# Substitutions in a Nanobody Against a Phage Integrase

The target is a phage integrase from bacteria; the chain shown may be only one of its domains.

Target sequence: MKQYHDKLKAELWKRDRIKEIPKTWKEAVIRWFDEMQHKRSLIDDQWHVKWLNKYFSHLYLTEISKDLIDEIAKKREDEDVAPASVNCLLAFIRSVLRKAANKWARMM

Starting nanobody, numbered sequentially along the chain: QVQLQESGGGLVQAGGSLRLSCAASGNRRYLAELGWYRQAPGKEREFVAAINRPGDTMYADSVKGRFTISRDNAKNTVYLQMNSLKPEDTAVYYCASGMGEYWGQGTQVTVSS

In silico complex, binder last:
């Protein structure tokens, strides 16, 4: 006998995962924007996300190492941009990762 | 130091088009990202569009599909093609560099019904 009940359980389980801990950079950024409501900084942060998509979009958070962040800083510097632009990009990355470590990690 | 000079503003009827230009000069580090903002009377300045040196673009939702930002890196000039203009687009349009470190003087765009 096929269990129609098992399909329903699977659908309910998917719904309950709405509050699942972000495991990828993209999921973390989505949750970060949902939890951070800054009018002016949202445009700058959206720009950072657009730039970072080339490097981070498919990475798990565990793959974002200090060495990778140093490489990202150098790549941004090599684009001949103002020092503040590099610092703001790094601050954004750290804000996302700090939120994951401090607020979300206990759910892991 | 950066200087930004806007041009191309004016009076246009609803549904019409205008092309704004921003001539930029100075320290190229601040010219990596260039953008347009606008301010209507009695309102706060709002983001319109931005473009970086490789040509990636970003737009406010209110102008997507109607406005196109572009740049000529050889001339350090940024353009805003504004189509299907509405009275709500009436504002002073400002060119800005970097993270808002430098601003032009603004150019008036007036869209009549």
């Amino acid at each position: 006998m096929k269990q129609y009940h098992d399909k329903l359980k699977a659908e309910l389980w998917k719904r309950d995962r709405i509050k699942e801990i972000p495991k990828t950079w993209k999921e973390a950024v989505i949750r970060w924007f949902d939890e951070m409501q800054h009018k002016r900084s949202l445009i700058d942060d959206q720009w950072h996300v657009k730039w970072l998509n080339k490097y981070f979009s498919h990475l798990y958070l565990t793959e974002i190492s200090k060495d990778l962040i140093d490489e990202i800083a150098k790549k941004r510097e090599d684009e001949d941009v103002a020092p503040a632009s590099v610092n703001c990009l790094l601050a954004f990355i750290r804000s996302v990762l700090r939120k994951a470590a401090n607020k979300w990690a206990r759910m892991m | 130091q950066v200087q930004l000079q806007e041009s191309g503003g004016g009076l246009v009827q609803a549904g019409g088009s205008l092309r704004l230009s921003c001539a930029a000069s100075g320290n190229r580090r601040y010219l990596a990202e260039l953008g347009w903002y606008r301010q209507a009377p009695g309102k706060e300045r709002e983001f319109v569009a931005a473009i970086n040196r490789p040509g990636d673009t970003m737009y406010a939702d209110s102008v997507k599909g109607r406005f196109t930002i572009s740049r000529d890196n050889a001339k350090n000039t940024v353009y805003l093609q504004m189509n299907s203009l509405k009275p709500e687009d009436t504002a002073v349009y400002y060119c800005a560099s970097g993270m808002g470190e430098y601003w032009g003087q603004g150019t008036q765009v007036t869209v009549s019904s």

Every structure and binding outcome here is a computed estimate, not a measurement, and would need an experiment to confirm it.

## Trial 1: Ala32Arg, Ile51Met, Asp56Asn

How would you classify the combined effect of Ala32Arg in CDR1 with Ile51Met and Asp56Asn in CDR2 on interface affinity: enhancing, neutral or detrimental?

Detrimental, by prediction, so the starting nanobody remains the working design. In it, binder Ala32 is a small side chain resting against target Val81, while binder Ile51 and Asp56 only graze target Trp47, with Asp56 also near target Lys50. The model can't place the variant on the target with confidence, so its new contacts are unknown. One plausible reason is that the long, charged Arg32 suits the spot beside Val81 poorly, but the three substitutions are not separated.

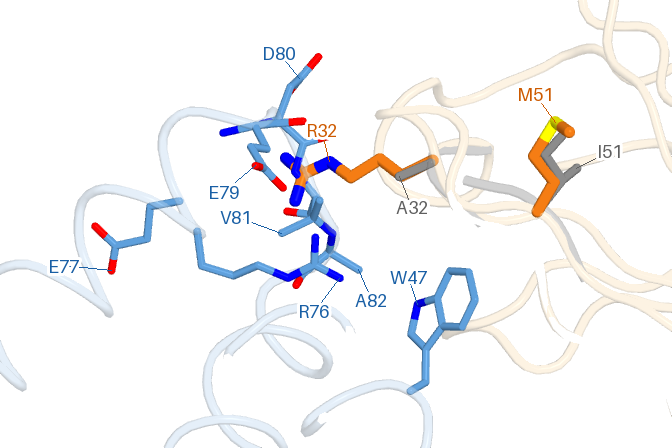
Ala32Arg and Ile51Met laid onto the earlier design's pose, near target Trp47, Arg76, Asp80 and Val81; old side chains are gray, new ones orange and target residues blue. Each close-up shows one of several predicted models, with close polar atoms joined by dashes; a bond that most other predictions lack is treated as absent in the text.

## Trial 2: Arg28Tyr, Arg29Gly, Thr57Val

How would Arg28Tyr and Arg29Gly in CDR1, together with Thr57Val in CDR2, change the binder's engagement with the target?

The prediction is weaker engagement, and the working design is unchanged. Before the substitutions, binder Arg28 and Arg29 both form salt bridges with target Asp80. Arg29 also lies against target Val81 and shares a backbone-to-backbone hydrogen bond with target Ala82. Thr57 sits at the margin, near target Trp47 and Lys50. No reliable pose emerges for the variant. Losing two positive charges beside an acidic residue probably hurts, though the trial cannot say which substitution matters most.

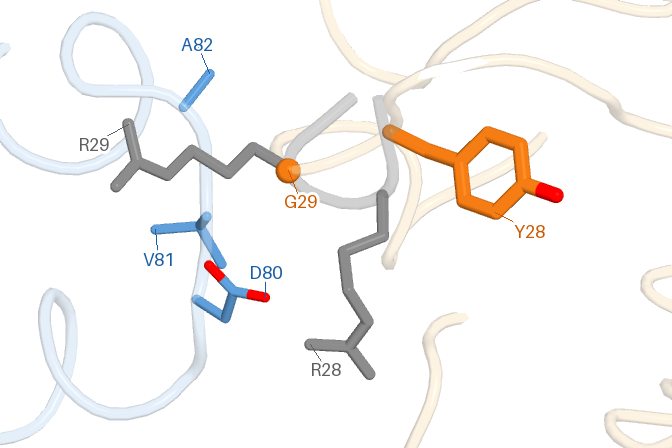
Arg28Tyr and Arg29Gly laid onto the earlier design's pose, beside target Asp80, Val81 and Ala82.

## Trial 3: Ala50Phe

Would Ala50Phe, in CDR2, leave the binder binding the target any differently from the working design?

Yes, far more strongly, according to the model, and Phe50 is carried forward. The original Ala50 makes only slight contact with target Trp47. Phe50 lies against both target Ile43 and Trp47. Elsewhere, binder Glu33 gains a hydrogen bond to target Trp47, and binder Met99 reaches target Ala84 and Cys88. Since this substitution stands alone, the gain belongs to it. The likely reason is that a large aromatic side chain covers greasy target surface that alanine is too small to fill.

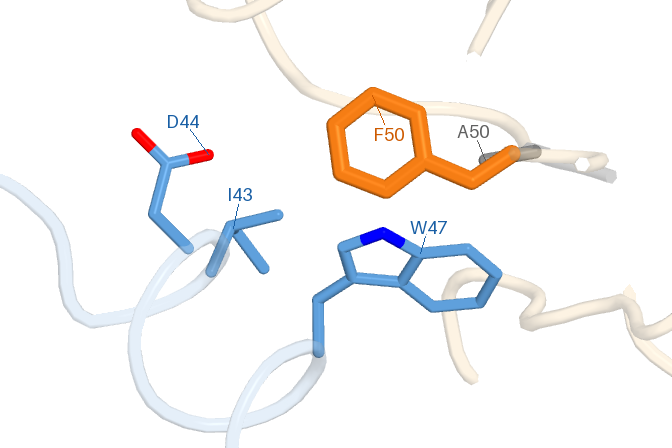
Ala50Phe beside target Ile43, Asp44 and Trp47.

## Trial 4: Glu33Tyr, Phe50Ala, Met58Ile, Glu101Ile

Should the set of Glu33Tyr in CDR1, Phe50Ala and Met58Ile in CDR2, and Glu101Ile in CDR3 go into the next round of affinity maturation?

No; it is predicted to undermine binding badly, and the working design keeps its original residues. There, binder Glu33 pairs with target Arg76 in a salt bridge and hydrogen-bonds to target Trp47 and Ser85. Phe50 covers target Ile43 and Trp47, and Met58 lies across target Ile43, Gln46 and Trp47. Glu101 merely skims target Ala84. The variant has no trustworthy pose. Tyr33 carries no negative charge to offer Arg76, which may contribute, but the shares of the four changes remain unknown.

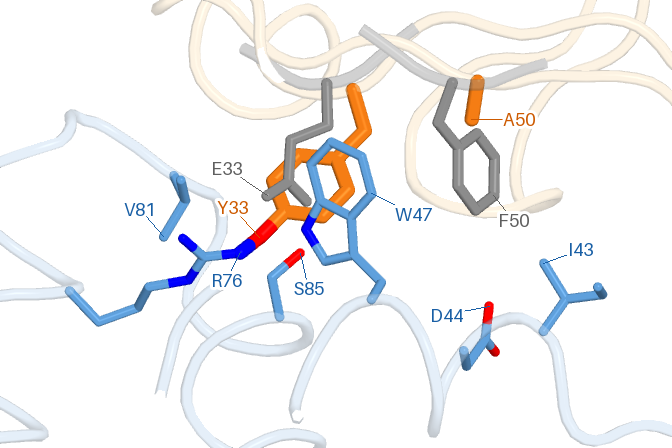
Glu33Tyr and Phe50Ala near target Ile43, Trp47, Arg76 and Ser85.

## Trial 5: Glu33Arg, Phe50Ala, Pro54Asp, Gly100Arg

True or false: the variant with Glu33Arg in CDR1, Phe50Ala and Pro54Asp in CDR2, and Gly100Arg in CDR3 would outperform the working design in binding the target?

False; the two are predicted to come out about level, so the working design stays. Binder Arg33 gives up the salt bridge to target Arg76 and forms one with target Asp44 instead, still touching target Trp47. Ala50 keeps Trp47 but loses target Ile43. Arg100, where glycine made no steady contact, also forms a salt bridge with Asp44. Position 54 has no steady contact either way. Binder Asp56 now rests on target Trp47 and Lys50, while Arg28 no longer lies against target Asp80. The new charge pairs may offset the losses, but the trial does not isolate them.

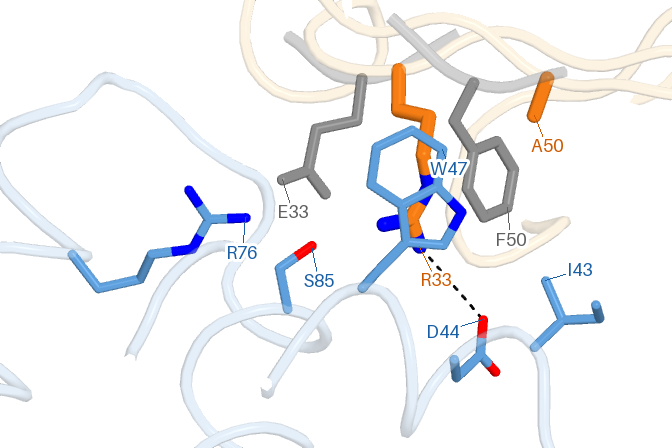
Glu33Arg and Phe50Ala near target Ile43, Asp44, Trp47, Arg76 and Ser85.

## Trial 6: Arg29Asn, Met99Phe, Gly100Lys

After Arg29Asn in CDR1 and Met99Phe and Gly100Lys in CDR3, does binding to the target go down?

No, it is expected to go up, and all three substitutions enter the working design. Binder Asn29 loses the salt bridge to target Asp80, yet keeps its contacts with Asp80 and Val81 and the backbone hydrogen bond with Ala82. Phe99 holds on to target Asp44, Ala84 and Cys88, and adds His48 and Ser85. Lys100 forms a salt bridge with target Asp44, where Gly100 had no steady contact. The broader aromatic surface and the new charge pair plausibly outweigh the lost one, but the credit is shared.

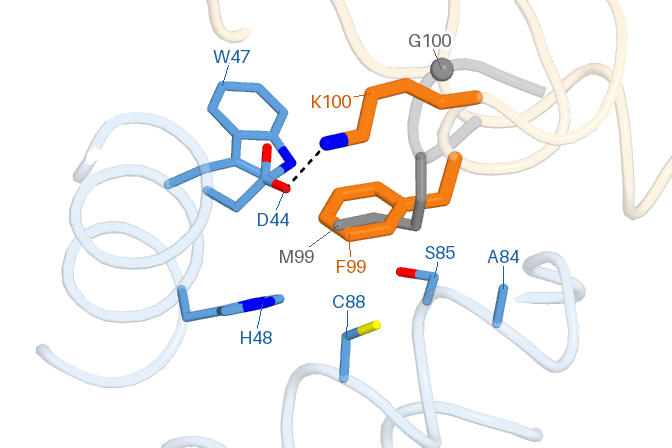
Met99Phe and Gly100Lys near target Asp44, Trp47, His48, Ala84, Ser85 and Cys88.

## Trial 7: Arg28Ala, Tyr30Ile, Met58Thr

Is the joint effect of Arg28Ala and Tyr30Ile in CDR1 and Met58Thr in CDR2 on interface affinity enhancing, neutral or detrimental?

Strongly detrimental, the model suggests, and none of the three is kept. In the working design, binder Arg28 has its salt bridge with target Asp80, Tyr30 rests on target Ala82 and Pro83, and Met58 spans target Ile43, Gln46 and Trp47. The variant cannot be docked with confidence. Each replacement is smaller than the residue it displaces, and Ala28 also lacks the positive charge, so lost contact at several points is a reasonable guess. Which loss weighs most is not resolved.

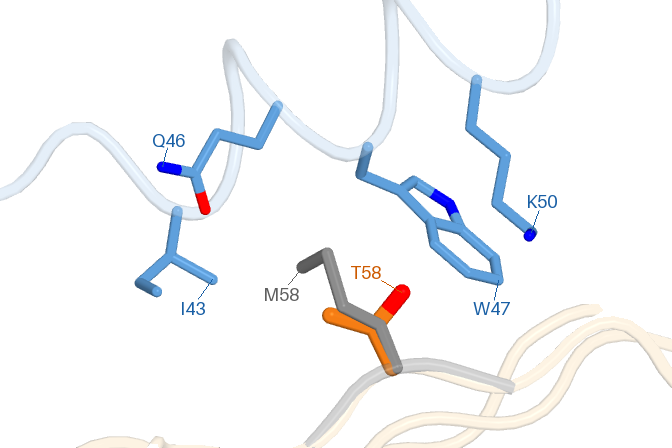
Met58Thr laid onto the earlier design's pose, near target Ile43, Gln46, Trp47 and Lys50.

## Trial 8: Arg28Asp, Phe50Met, Ile51Tyr, Phe99Leu

What would Arg28Asp in CDR1, Phe50Met and Ile51Tyr in CDR2, and Phe99Leu in CDR3 do to the binder's grip on the target?

They are predicted to weaken it, so the working design stands. Binder Asp28 hardly meets target Asp80, and the salt bridge there is gone. Met50 keeps target Trp47 but not Ile43. Tyr51, like Ile51, only grazes Trp47. Leu99 retains target Ala84 alone from the wide patch Phe99 covered. Binder Glu33 also loses its hydrogen bond to target Ser85, though binder Pro54 picks up target Glu79. At position 28, placing a negative charge near Asp80 is probably unfavorable, but the set was tested together.

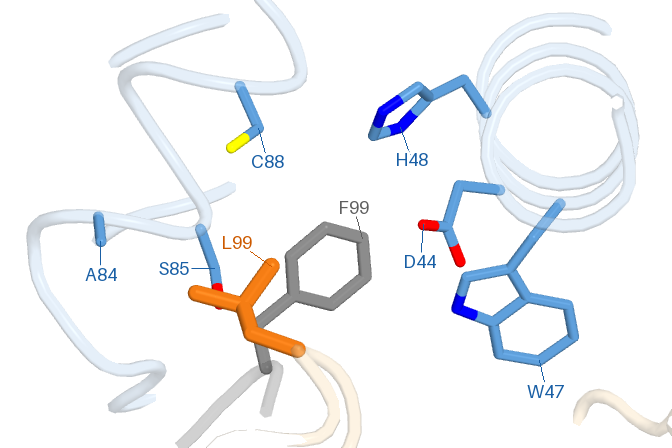
Phe99Leu near target Asp44, Trp47, His48, Ala84, Ser85 and Cys88.

## Trial 9: Arg28Phe, Ala32Lys, Asn52Leu, Glu101Pro

Would Arg28Phe and Ala32Lys in CDR1, Asn52Leu in CDR2 and Glu101Pro in CDR3 leave the binder binding any differently from the working design?

Yes, far more weakly, by prediction, and the working design is retained. Before the change, binder Arg28 pairs with target Asp80, Ala32 sits against target Val81, and Asn52 lies on target Trp47. Glu101 has no steady target contact. The model offers no dependable pose for the variant. Phe28 is aromatic but uncharged, so it cannot replace the salt bridge, which may be part of the cost. The other changes are not separated from it.

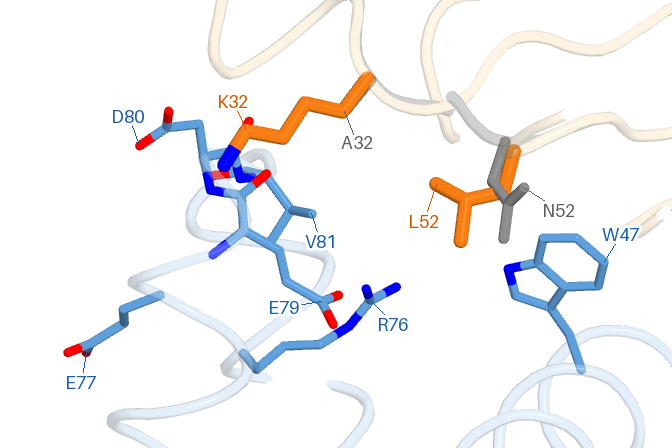
Ala32Lys and Asn52Leu laid onto the earlier design's pose, near target Trp47, Arg76, Asp80 and Val81.

## Trial 10: Asn29Arg, Glu33Gln, Phe50Ala

Should Asn29Arg and Glu33Gln in CDR1, with Phe50Ala in CDR2, be taken into the affinity-maturation round?

No; together they seem, in the model, to undermine binding severely, and the working design is not altered. Its binder Asn29 touches target Asp80 and Val81 and hydrogen-bonds through its backbone to Ala82. Glu33 forms a salt bridge with target Arg76, and Phe50 covers target Ile43 and Trp47. The variant's pose is too uncertain to read. Gln33 is close in size to glutamate but neutral, so the lost charge pair with Arg76 is a plausible factor, alongside the smaller residue at 50.

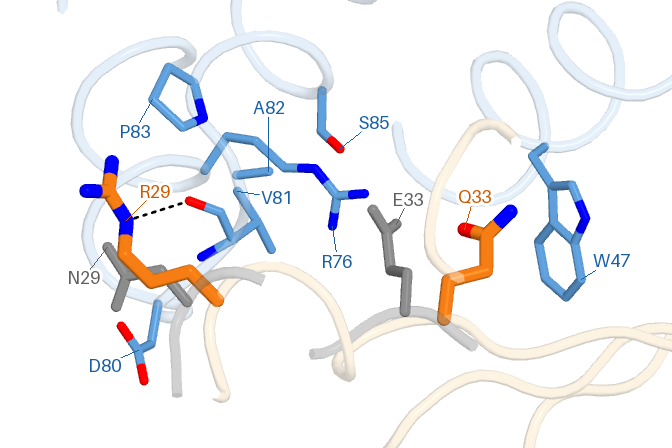
Asn29Arg and Glu33Gln near target Trp47, Arg76, Asp80, Val81, Ala82 and Ser85.

## Trial 11: Asn29Val

True or false: the variant with Asn29Val, in CDR1, would outperform the working design?

False; it is predicted to underperform, and Asn29 stays. Binder Val29 still lies against target Asp80 and Val81, adds contact with Ala82, and keeps the backbone hydrogen bond there. The contacts at position 29 therefore do not explain the result. The losses appear elsewhere: binder Tyr30 leaves target Pro83, Glu33 loses its hydrogen bond to target Trp47, and Phe99 leaves target Ala84. How the substitution leads to those losses is not clear.

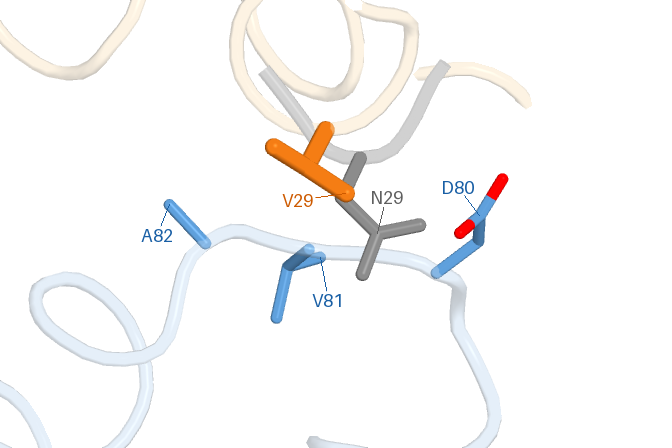
Asn29Val beside target Asp80, Val81 and Ala82.

## Trial 12: Asn29Arg, Gly98Trp, Phe99Gly, Lys100Arg

With Asn29Arg in CDR1 and Gly98Trp, Phe99Gly and Lys100Arg in CDR3, does binding to the target fall?

No, it is predicted to rise, and all four substitutions join the working design. Binder Arg29 regains the salt bridge with target Asp80, and its side chain hydrogen-bonds to the backbone of target Val81. Trp98 replaces a glycine that made only slight contact, and now covers target Asp44, Trp47, His48, Ala84, Ser85 and Cys88. Gly99 gives up the contacts of Phe99, so the aromatic surface has in effect moved one position along. Arg100 keeps the salt bridge to target Asp44, and binder Asp56 gains one with target Lys54. The added charge pairs probably help, but no single change can claim the gain.

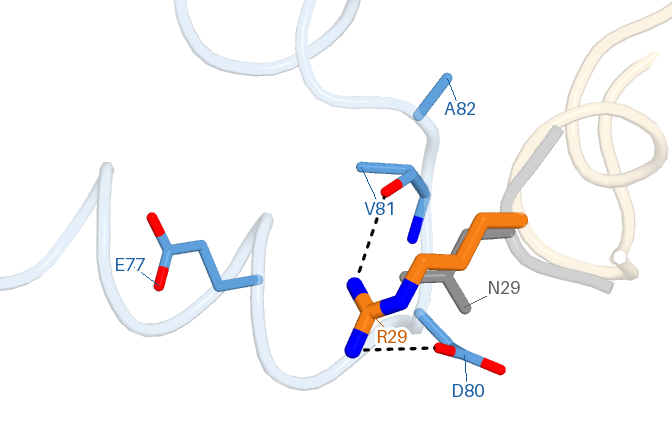
Asn29Arg near target Glu77, Asp80, Val81 and Ala82.

## Trial 13: Glu33Asn, Phe50Ala, Trp98Leu, Glu101Gly

Enhancing, neutral or detrimental: how do Glu33Asn in CDR1, Phe50Ala in CDR2, and Trp98Leu and Glu101Gly in CDR3 together affect interface affinity?

Detrimental, and by a large margin in the prediction; the working design is kept. It relies on binder Glu33 for the salt bridge to target Arg76, Phe50 for contact with target Ile43 and Trp47, and Trp98 for the broad patch from Asp44 to Cys88. Glu101 only brushes target Ala82 and Ala84. No confident placement is found for the variant. Swapping two aromatic residues for smaller aliphatic ones likely uncovers greasy surface, but the loss of charge at 33 came at the same time.

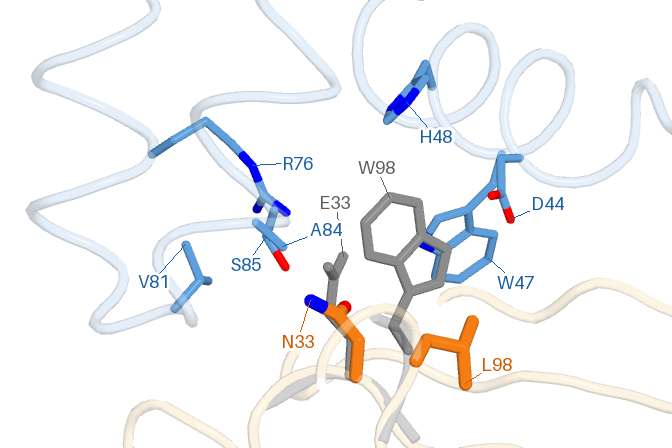
Glu33Asn and Trp98Leu laid onto the earlier design's pose, near target Asp44, Trp47, His48, Arg76 and Ser85.

## Trial 14: Glu33Asp

How would Glu33Asp, in CDR1, change the binder's engagement with the target?

It is expected to weaken engagement, so Glu33 remains. Binder Asp33 keeps the salt bridge with target Arg76 and the contact and hydrogen bond with target Trp47, but loses the hydrogen bond to target Ser85. Trp98 gains a hydrogen bond to target Asp44 yet no longer rests on Ala84, and Tyr30 leaves target Pro83. Charge is unchanged here, so the shorter side chain is the likely cause: it may not reach all of glutamate's partners at once.

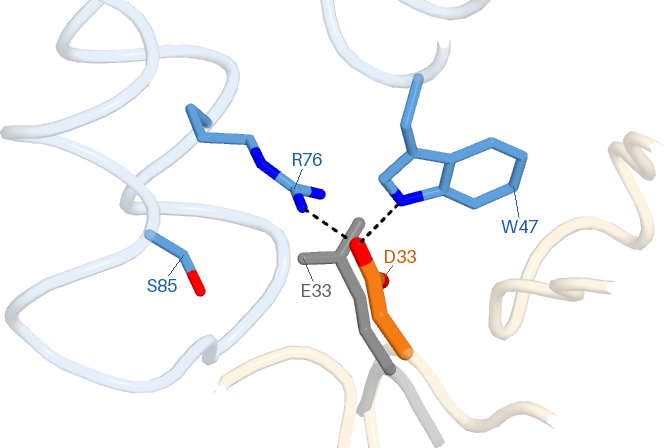
Glu33Asp near target Trp47, Arg76 and Ser85.

## Trial 15: Arg28Asp, Tyr30Val, Arg53Asn, Trp98Lys

Would Arg28Asp and Tyr30Val in CDR1, Arg53Asn in CDR2 and Trp98Lys in CDR3 make the binder bind differently from the working design?

Yes, far more weakly, the model predicts, and none is carried forward. Binder Asp28 loses the salt bridge to target Asp80 and barely reaches it. Val30 has no steady contact where Tyr30 met target Ala82 and Pro83. Arg53's side chain had hydrogen-bonded to the backbone of target Glu79 and Asp80; Asn53 only skims Glu79. Lys98 keeps target Trp47 and nothing else of tryptophan's patch. Binder Arg29 also loses its salt bridge with Asp80. Lost aromatic surface and lost charge pairing both fit the result, and their shares cannot be told apart.

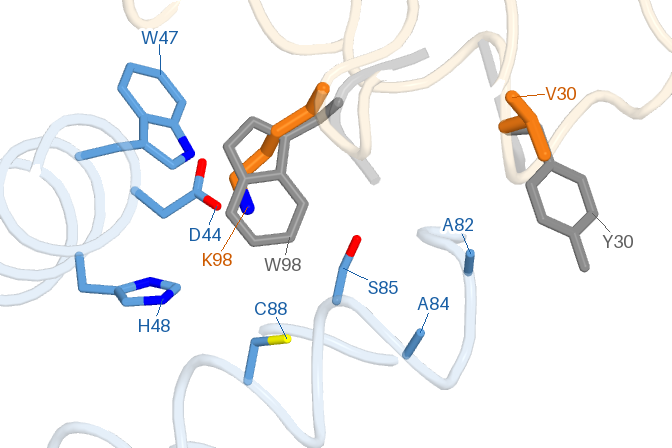
Tyr30Val and Trp98Lys near target Asp44, Trp47, His48, Ala82, Ala84, Ser85 and Cys88.

## Trial 16: Phe50Asp

Should Phe50Asp, in CDR2, go into the affinity-maturation round?

No; it is predicted to undermine binding severely, even as a lone substitution, and Phe50 stays. Binder Phe50 lies against target Ile43 and Trp47, and the model finds no confident pose once it is replaced. The likely reason is that aspartate puts a small, negatively charged group where a large aromatic one had met a greasy surface.

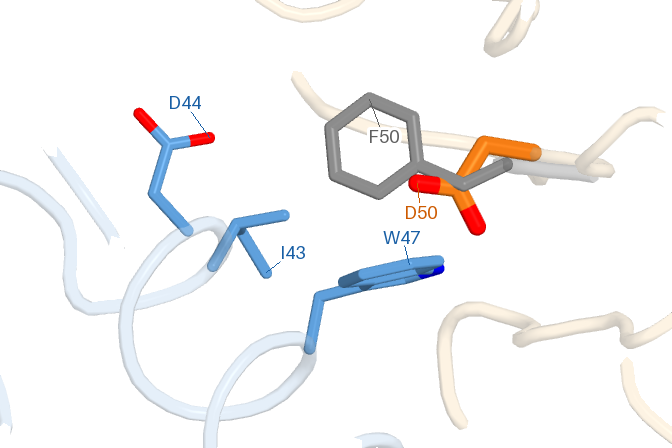
Phe50Asp beside target Ile43, Asp44 and Trp47.

## The Final Design

The best design overall is the one reached in trial 12. It differs from the starting nanobody by Ala50Phe, Gly98Trp, Met99Gly and Gly100Arg, and is predicted to bind far better.

Final sequence: QVQLQESGGGLVQAGGSLRLSCAASGNRRYLAELGWYRQAPGKEREFVAFINRPGDTMYADSVKGRFTISRDNAKNTVYLQMNSLKPEDTAVYYCASWGREYWGQGTQVTVSS

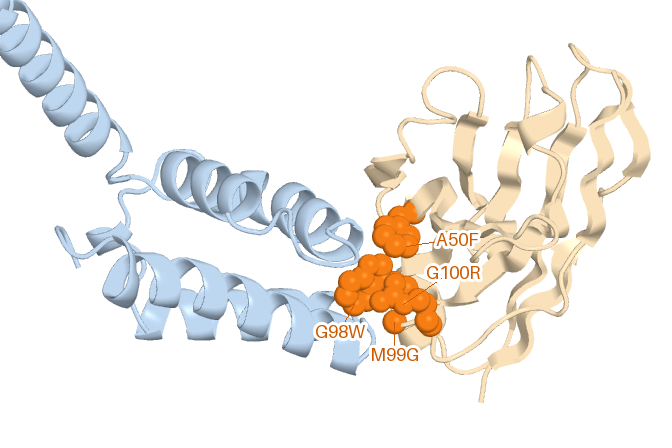
The whole final complex, with the target in pale blue, the binder in pale orange, and the side chains that differ from the start as orange spheres.

## What This Target Wants From a Binder

The predictions favor a large aromatic residue at binder position 50, against target Ile43 and Trp47. This is the best-supported lesson: phenylalanine helped greatly on its own, and aspartate hurt greatly on its own. Alanine was weaker at the start, though one combination containing it tied.

Position 33 favors glutamate, which meets target Arg76, Trp47 and Ser85. Even aspartate, tested alone, was predicted to be worse. Arginine appeared in the set that tied, alongside a second new arginine, so it is not excluded.

In CDR3, the predictions favor one broad aromatic residue over the patch from target Asp44 to Cys88, as Phe99 or, in the final design, Trp98. A positive charge at position 100 can pair with Asp44. Both ideas rest on combined substitutions.

Target Asp80 appears to favor positive charge nearby. Every set that replaced Arg28 did worse, though none tested it alone. At 29, arginine and asparagine each appear in improved designs, while valine alone did worse than asparagine.

Tyr30, Ala32, Asn52, Arg53 and Met58 are sensible to keep, but the evidence is weaker, because they changed only within losing sets. What to avoid, on these predictions, is a negative charge at 50 or 28, shrinking the aromatic contacts, and giving up Glu33 without a replacement charge pair.